# Nanobody variants against Ac120

The target is Ac120 from an unclassified Alphabaculovirus, possibly a single domain of it.

Target sequence: MNRSVERKEAVYLAQTFEAIGYISRAIECYTMAINFSSDANHNDIEMYKQKILDLRAKKMGESKKQQRNLNSFVLIR

Starting nanobody, numbered sequentially: QVQLVESGGGLVQAGGSLRLSCAASRSNFRVLLMGWYRQAPGKQRELVADIFSTGRTKYADSVKGRFTIARDNAKNTAYLQMNSLKPEDTAVYYCNAVIRGGGIIMLWGQGTQVTVSS

Co-folded model of the target and the binder:
């Protein structure tokens, strides 16, 4: 089933969490984006997979750093 | 302008229950995520539970089976039912939402104290 709206919303959430440094939450959201994708979205799926790999590598490097607290955050479209 | 309106909380005996509510003030926005984090004195803020627009829920391991999150999309409101409360659940609980309108905004509530006495 092609769930384009759910896929796009998951990407928005992933980008939001990535921007505020919530790496594990961003990975969860890119995984959701893959789950809402179909074969017609092959290039997008590969991009989401690459984002997850990059974020996992970043998380390993950041396991030695403090997590920042953020109150509010606005992303530019 | 979107704001989160929180309610619920308070003092309760161990084993008791509380229900928290969090409402987004504007109905014309798409609410992608709603949930709660909590922070006890001297500790880092931690996720308690959230619910995505996709219907997916996530719970902290320490609250699974005791807490239930639900949302009412017609009211843009989330509810956190907290059962079998323990002293370890004592914290300030912060509503969190991610909202899509003209852009994407992450919002935090002002926080609600929950105190569980033994």
């Amino acid at each position: 089933m092609n769930r384009s709206v759910e896929r796009k919303e998951a990407v928005y959430l992933a980008q939001t969490f990535e921007a505020i440094g919530y790496i594990s939450r961003a990975i969860e959201c890119y995984t959701m984006a893959i789950n809402f994708s179909s074969d017609a979205n092959h290039n997008d799926i590969e991009m989401y997979k690459q984002k997850i790999l990059d974020l996992r590598a970043k998380k390993m490097g950041e396991s030695k750093k403090q997590q920042r607290n953020l109150n509010s955050f606005v992303l530019i479209r | 302008q979107v704001q989160l309106v929180e309610s619920g909380g308070g003092l309760v005996q161990a084993g008791g229950s509380l229900r928290l509510s969090c409402a987004a003030s504007r109905s014309n926005f798409r609410v992608l995520l709603m949930g709660w984090y909590r922070q006890a004195p001297g500790k880092q803020r931690e996720l308690v539970a959230d619910i995505f627009s996709t219907g997916r829920t996530k719970y902290a391991d320490s609250v699974k089976g005791r807490f239930t999150i639900a949302r009412d999309n017609a009211k843009n409101t989330a509810y956190l039912q907290m059962n079998s409360l323990k002293p370890e659940d004592t914290a300030v609980y912060y509503c969190n939402a991610v909202i899509r309108g003209g852009g994407i905004i992450m919002l935090w509530g002002q926080g609600t104290q929950v105190t569980v006495s033994s």

Nothing here was measured in a lab: every structure and every outcome is computed.

## Facing the target's helices

What happens when the binder's CDR2 takes D to Q at position 50?

Prediction: binding is much weaker. D50 forms a salt bridge with the target's R25, and the variant has no reliable pose. Neutral glutamine probably gives up that attraction without offering enough in return. The starting design remains the incumbent, the best so far.

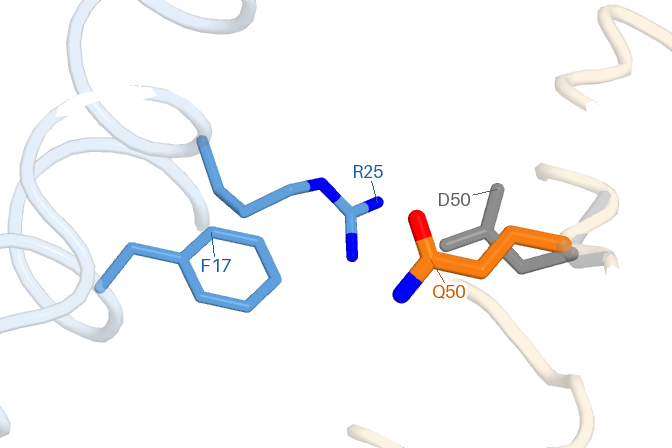
D to Q at position 50, laid onto the earlier pose, with the old side chain gray, the new one orange and target F17 and R25 blue. Here and below, any dashes link polar atoms that lie close in one sampled model; the text follows the consensus of the predictions, so the two can differ.

What about R to G at position 100, in CDR3?

Prediction: affinity is essentially unchanged, and the incumbent stays. R100 rests against the target's Y12, which glycine only grazes. Binder I104 also loses Y12, but L32 now packs there and the backbones of I99 and G103 hydrogen-bond to it, perhaps compensating.

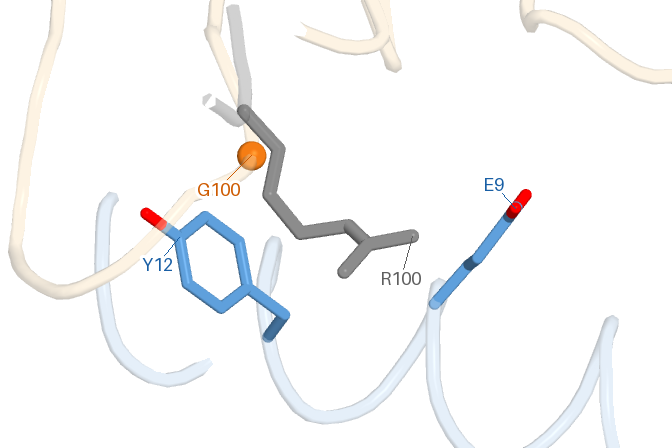
R to G at position 100, with target E9 and Y12.

How does R to Y at position 56, in CDR2, fare?

Prediction: binding is stronger, making this the new incumbent. Both residues lie against the target's M32, but an aromatic ring may suit methionine better. Nearby packing also rearranges: binder F52 gains target F17, binder L33 trades target L13 for R25, and binder Y37 stops packing on target Y22.

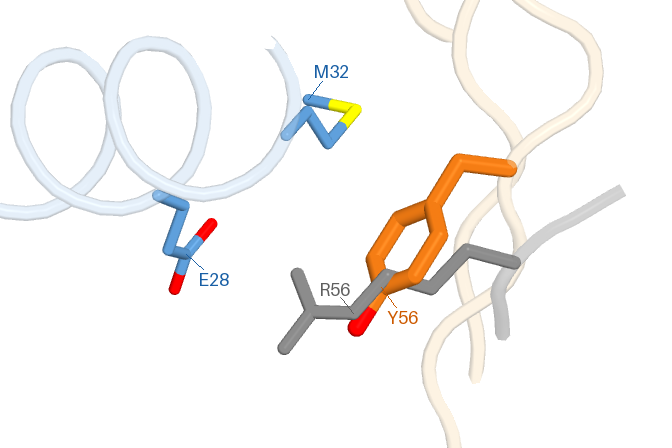
R to Y at position 56, with target E28 and M32.

What does L to F at position 33, in CDR1, do?

Prediction: the replacement is expected to reduce affinity and is dropped. Phenylalanine keeps leucine's contacts with target F17 and R25, while binder R30 loses target Y12. The larger ring may nudge the loop out of place.

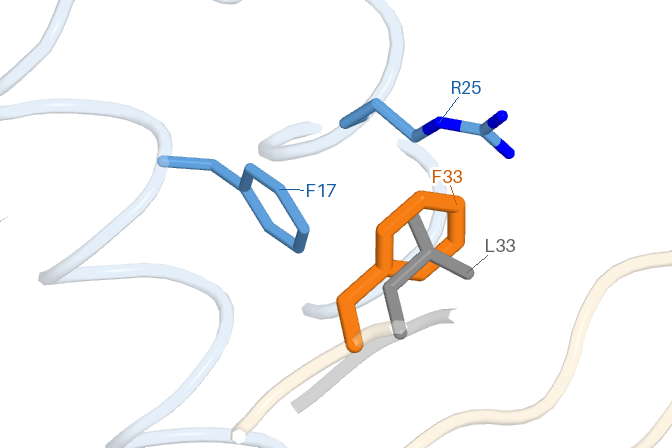
L to F at position 33, with target F17 and R25.

Suppose we combine L to W at position 33 with Y to W at position 56?

Prediction: binding falls sharply, and no dependable pose emerges. The incumbent's L33 sits against target F17 and R25, and its Y56 against M32. Crowding at 33 would fit the phenylalanine result, but either tryptophan could be responsible.

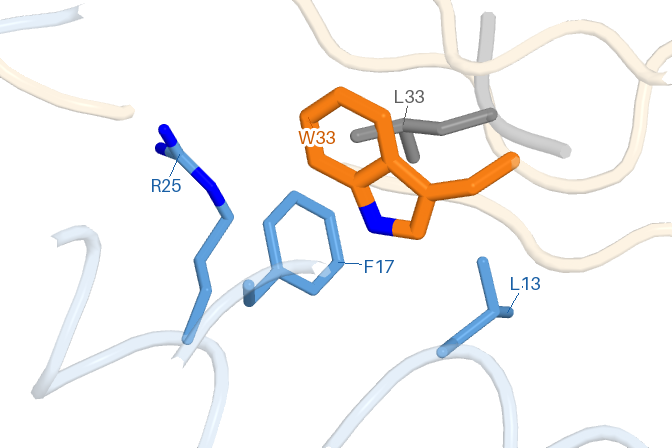
L to W at position 33, with target L13, F17 and R25.

What follows from R to V at position 100?

Prediction: a large loss of affinity. The incumbent's R100 hydrogen-bonds to target Y12, whereas the variant cannot be placed with confidence. Since glycine was tolerated earlier, losing arginine seems an insufficient explanation. Valine's branching near the backbone may disturb CDR3.

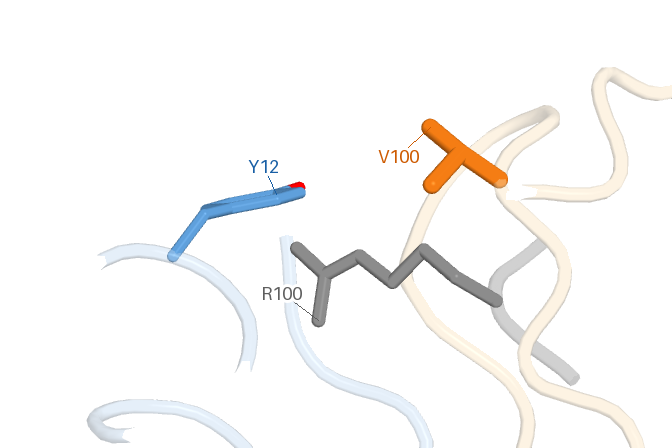
R to V at position 100, with target Y12.

And K to R at position 58, in CDR2?

Prediction: binding is far weaker. K58 packs against the target's E28 and forms a salt bridge with it. Arginine keeps the charge, yet yields no trustworthy pose. Its broader tip may fit poorly, though the contacts cannot confirm this.

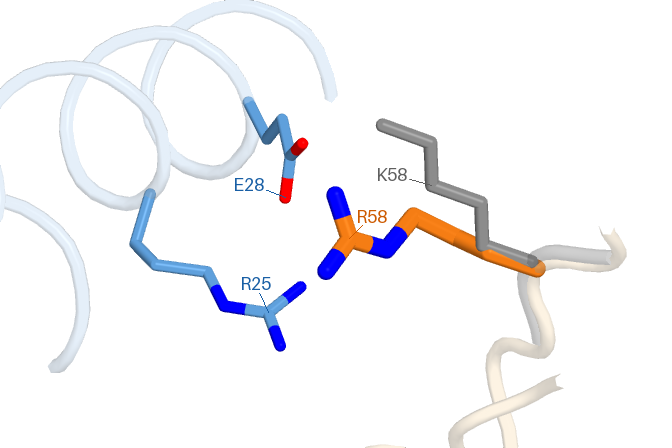
K to R at position 58, laid onto the earlier pose, with target R25 and E28.

## Around the target's E9 and Y12

What is the effect of R to H at position 30, in CDR1?

Prediction: affinity drops, so R30 stays. Arginine makes a salt bridge with target E9 and leans on Y12. Shorter, mostly neutral histidine keeps only a hydrogen bond to E9, suggesting that charge and reach matter here.

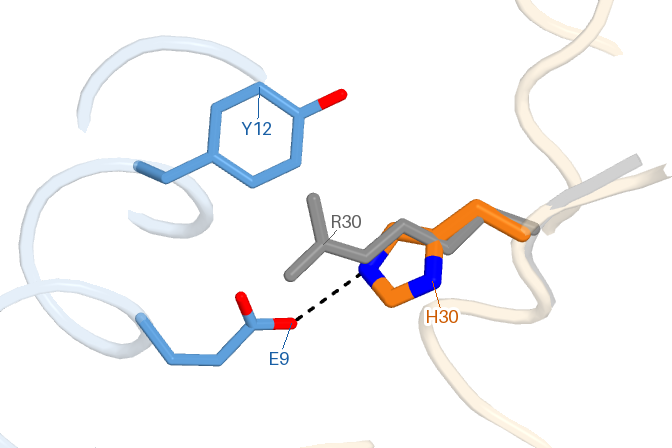
R to H at position 30, with target E9 and Y12.

How do Y to F at position 56 and R to S at position 100 fare together?

Prediction: the pair is expected to reduce affinity. F56 still meets target M32, but S100 hardly reaches target Y12, to which arginine hydrogen-bonded. The pose shifts, undoing the packing of binder L33 on target R25 and binder F52 on target F17. Neither replacement can be singled out.

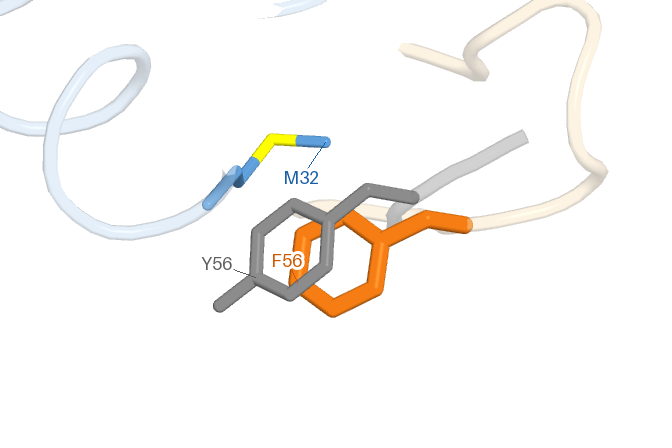
Y to F at position 56, with target M32.

What if we pair L to R at position 32, in CDR1, with G to F at position 102, in CDR3?

Prediction: binding is weaker, and the incumbent holds. Binder position 32 keeps target Y12 but exchanges packing on L13 for a salt bridge with E9. G102 only brushes target I76 and R77, and F102 finds no lasting partner. Binder L33 and F52 again lose target R25 and F17, respectively, so an added salt bridge need not mean a better interface.

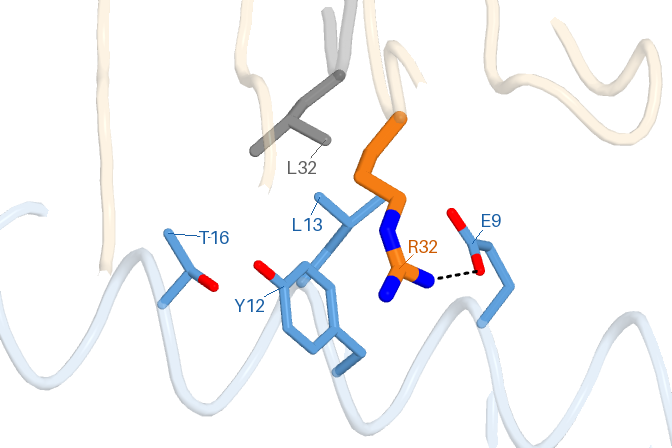
L to R at position 32, with target E9, Y12, L13 and T16.

## The far end of CDR3

What comes of M to E at position 106?

Prediction: the replacement is expected to enhance affinity, and this variant becomes the incumbent. Methionine packs against the target's Y22. Glutamate keeps that contact and adds a hydrogen bond, plausibly because its carboxylate suits the tyrosine hydroxyl.

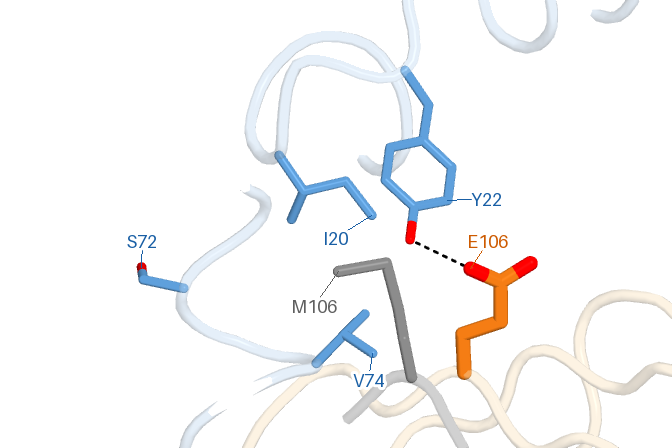
M to E at position 106, with target I20, Y22, S72 and V74.

And what of I to E at position 104?

Prediction: binding is much weaker, so I104 stays. Isoleucine covers the target's T16 and I20, while glutamate holds no stable contact and the pose moves. This largely nonpolar patch probably offers a charge nothing to repay the loss of surrounding water.

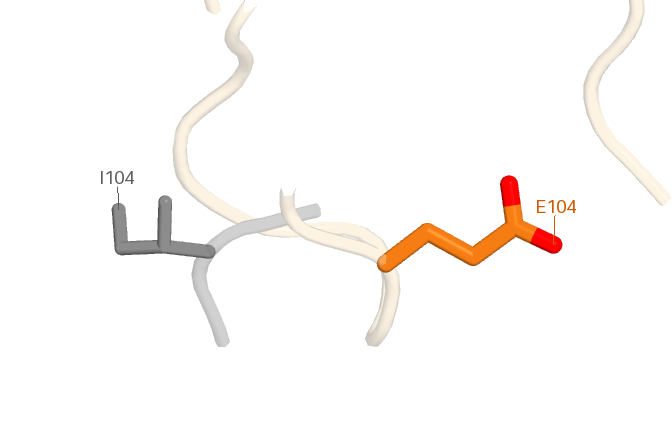
I to E at position 104, with the old binder laid onto the new pose and no target residue near enough to draw.

## CDR2 and its neighbours

What happens with D to Y at position 50 plus F to Y at position 52?

Prediction: binding is stronger, and both are carried into a new incumbent. Y50 gives up the salt bridge with target R25, but packs on R25, E28 and I76 and hydrogen-bonds to E28. Y52 keeps phenylalanine's contacts with target L13, C29 and M32, also packs on F17, R25 and E28, and hydrogen-bonds to R25 and E28.

Binder K58 loses its salt bridge, while framework residues Y37 and L47 engage the target's tail around L75 and I76. Broad packing with polar bonds apparently outweighs the lost charge pairs, though the credit belongs to the two replacements jointly.

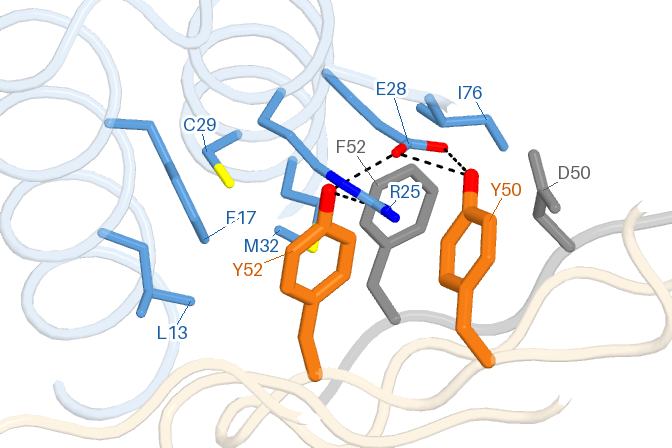
D to Y at position 50 and F to Y at position 52, with target L13, F17, R25, E28, C29, M32 and I76.

How does S to F at position 53 turn out?

Prediction: affinity falls steeply. Serine hydrogen-bonds to target E9. Phenylalanine packs on E9, Y12 and L13 but cannot make that bond, and binder R30 loses its salt bridge with E9. The ring likely deprives this acid of its polar partners.

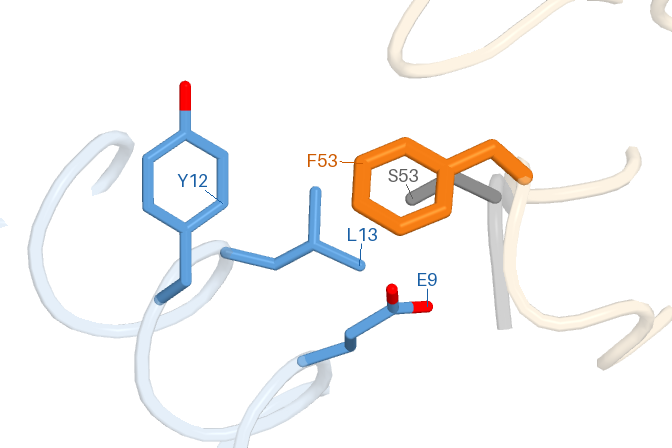
S to F at position 53, with target E9, Y12 and L13.

What about T to D at position 54 with E to L at position 106?

Prediction: binding is far weaker, with no credible pose. In the incumbent, T54 nestles against target E9, A10, M32 and F36, while E106 bonds to target Y22 and now also pairs with R77. Aspartate could repel E9, and leucine cannot make glutamate's polar bonds. Either or both may be the cause.

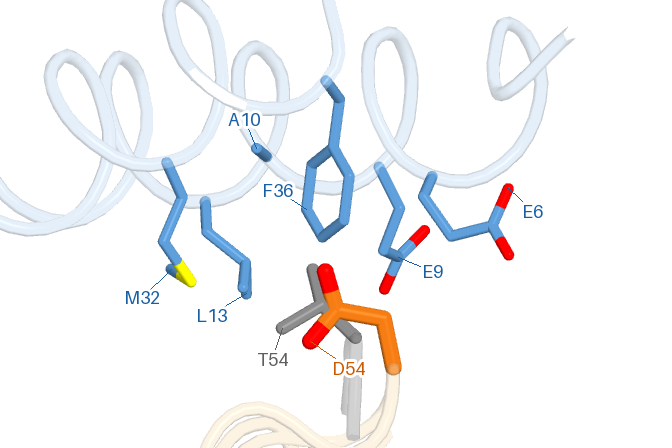
T to D at position 54, laid onto the earlier pose, with target E6, E9, A10, L13, M32 and F36.

What results from L to R at position 33 with Y to N at position 50?

Prediction: the pair is expected to reduce affinity greatly, leaving the incumbent in place. The pose shifts. Binder position 33 leaves target F17 and R25 for F36 and a salt bridge with E9, close to the like-charged target R3. N50 also bonds to E9, abandoning tyrosine's site at target R25, E28 and I76, and binder Y37 releases the tail. The two effects cannot be separated.

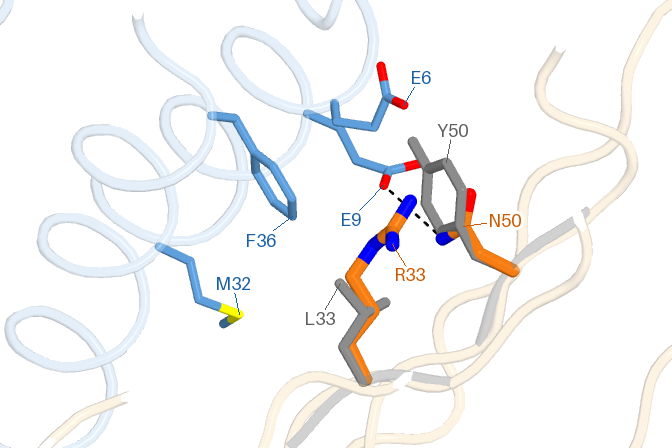
L to R at position 33 and Y to N at position 50, with the old binder laid onto the new pose and target E6, E9, M32 and F36.

## What the target wants

The best design carries tyrosines at positions 50, 52 and 56 and glutamate at 106. Its interface is modelled confidently, and its predicted binding is much stronger than the starting nanobody's.

Final sequence: QVQLVESGGGLVQAGGSLRLSCAASRSNFRVLLMGWYRQAPGKQRELVAYIYSTGYTKYADSVKGRFTIARDNAKNTAYLQMNSLKPEDTAVYYCNAVIRGGGIIELWGQGTQVTVSS

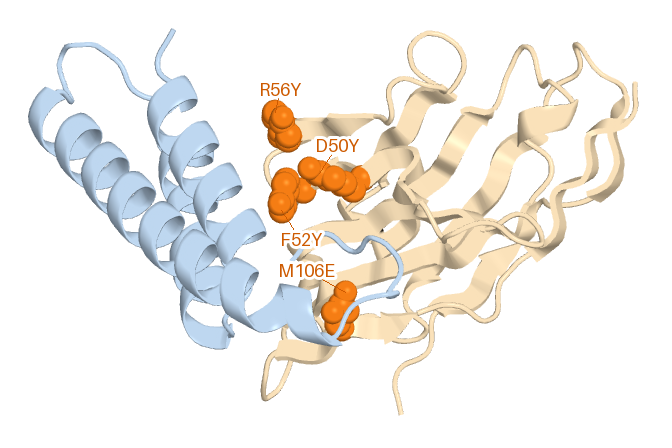
The final complex, with the target pale blue, the binder pale orange and the side chains that differ from the start as orange spheres.

The predictions favor CDR2 tyrosines, with Y50 and Y52 together packing and hydrogen-bonding around target R25 and E28, and Y56 covering M32. They favor polar partners for target E9, namely long, positive R30 and small S53, with compact T54 alongside. Binder L33 against target F17, and I104 against T16 and I20, appear best kept aliphatic, while E106 suits target Y22 and R77.

They disfavor rings at binder positions 33 and 53, histidine at 30, arginine at 58, valine at 100 and an acid at 104. Giving up the salt bridge at 50 is favored only where the tyrosine pair supplies new contacts in its place.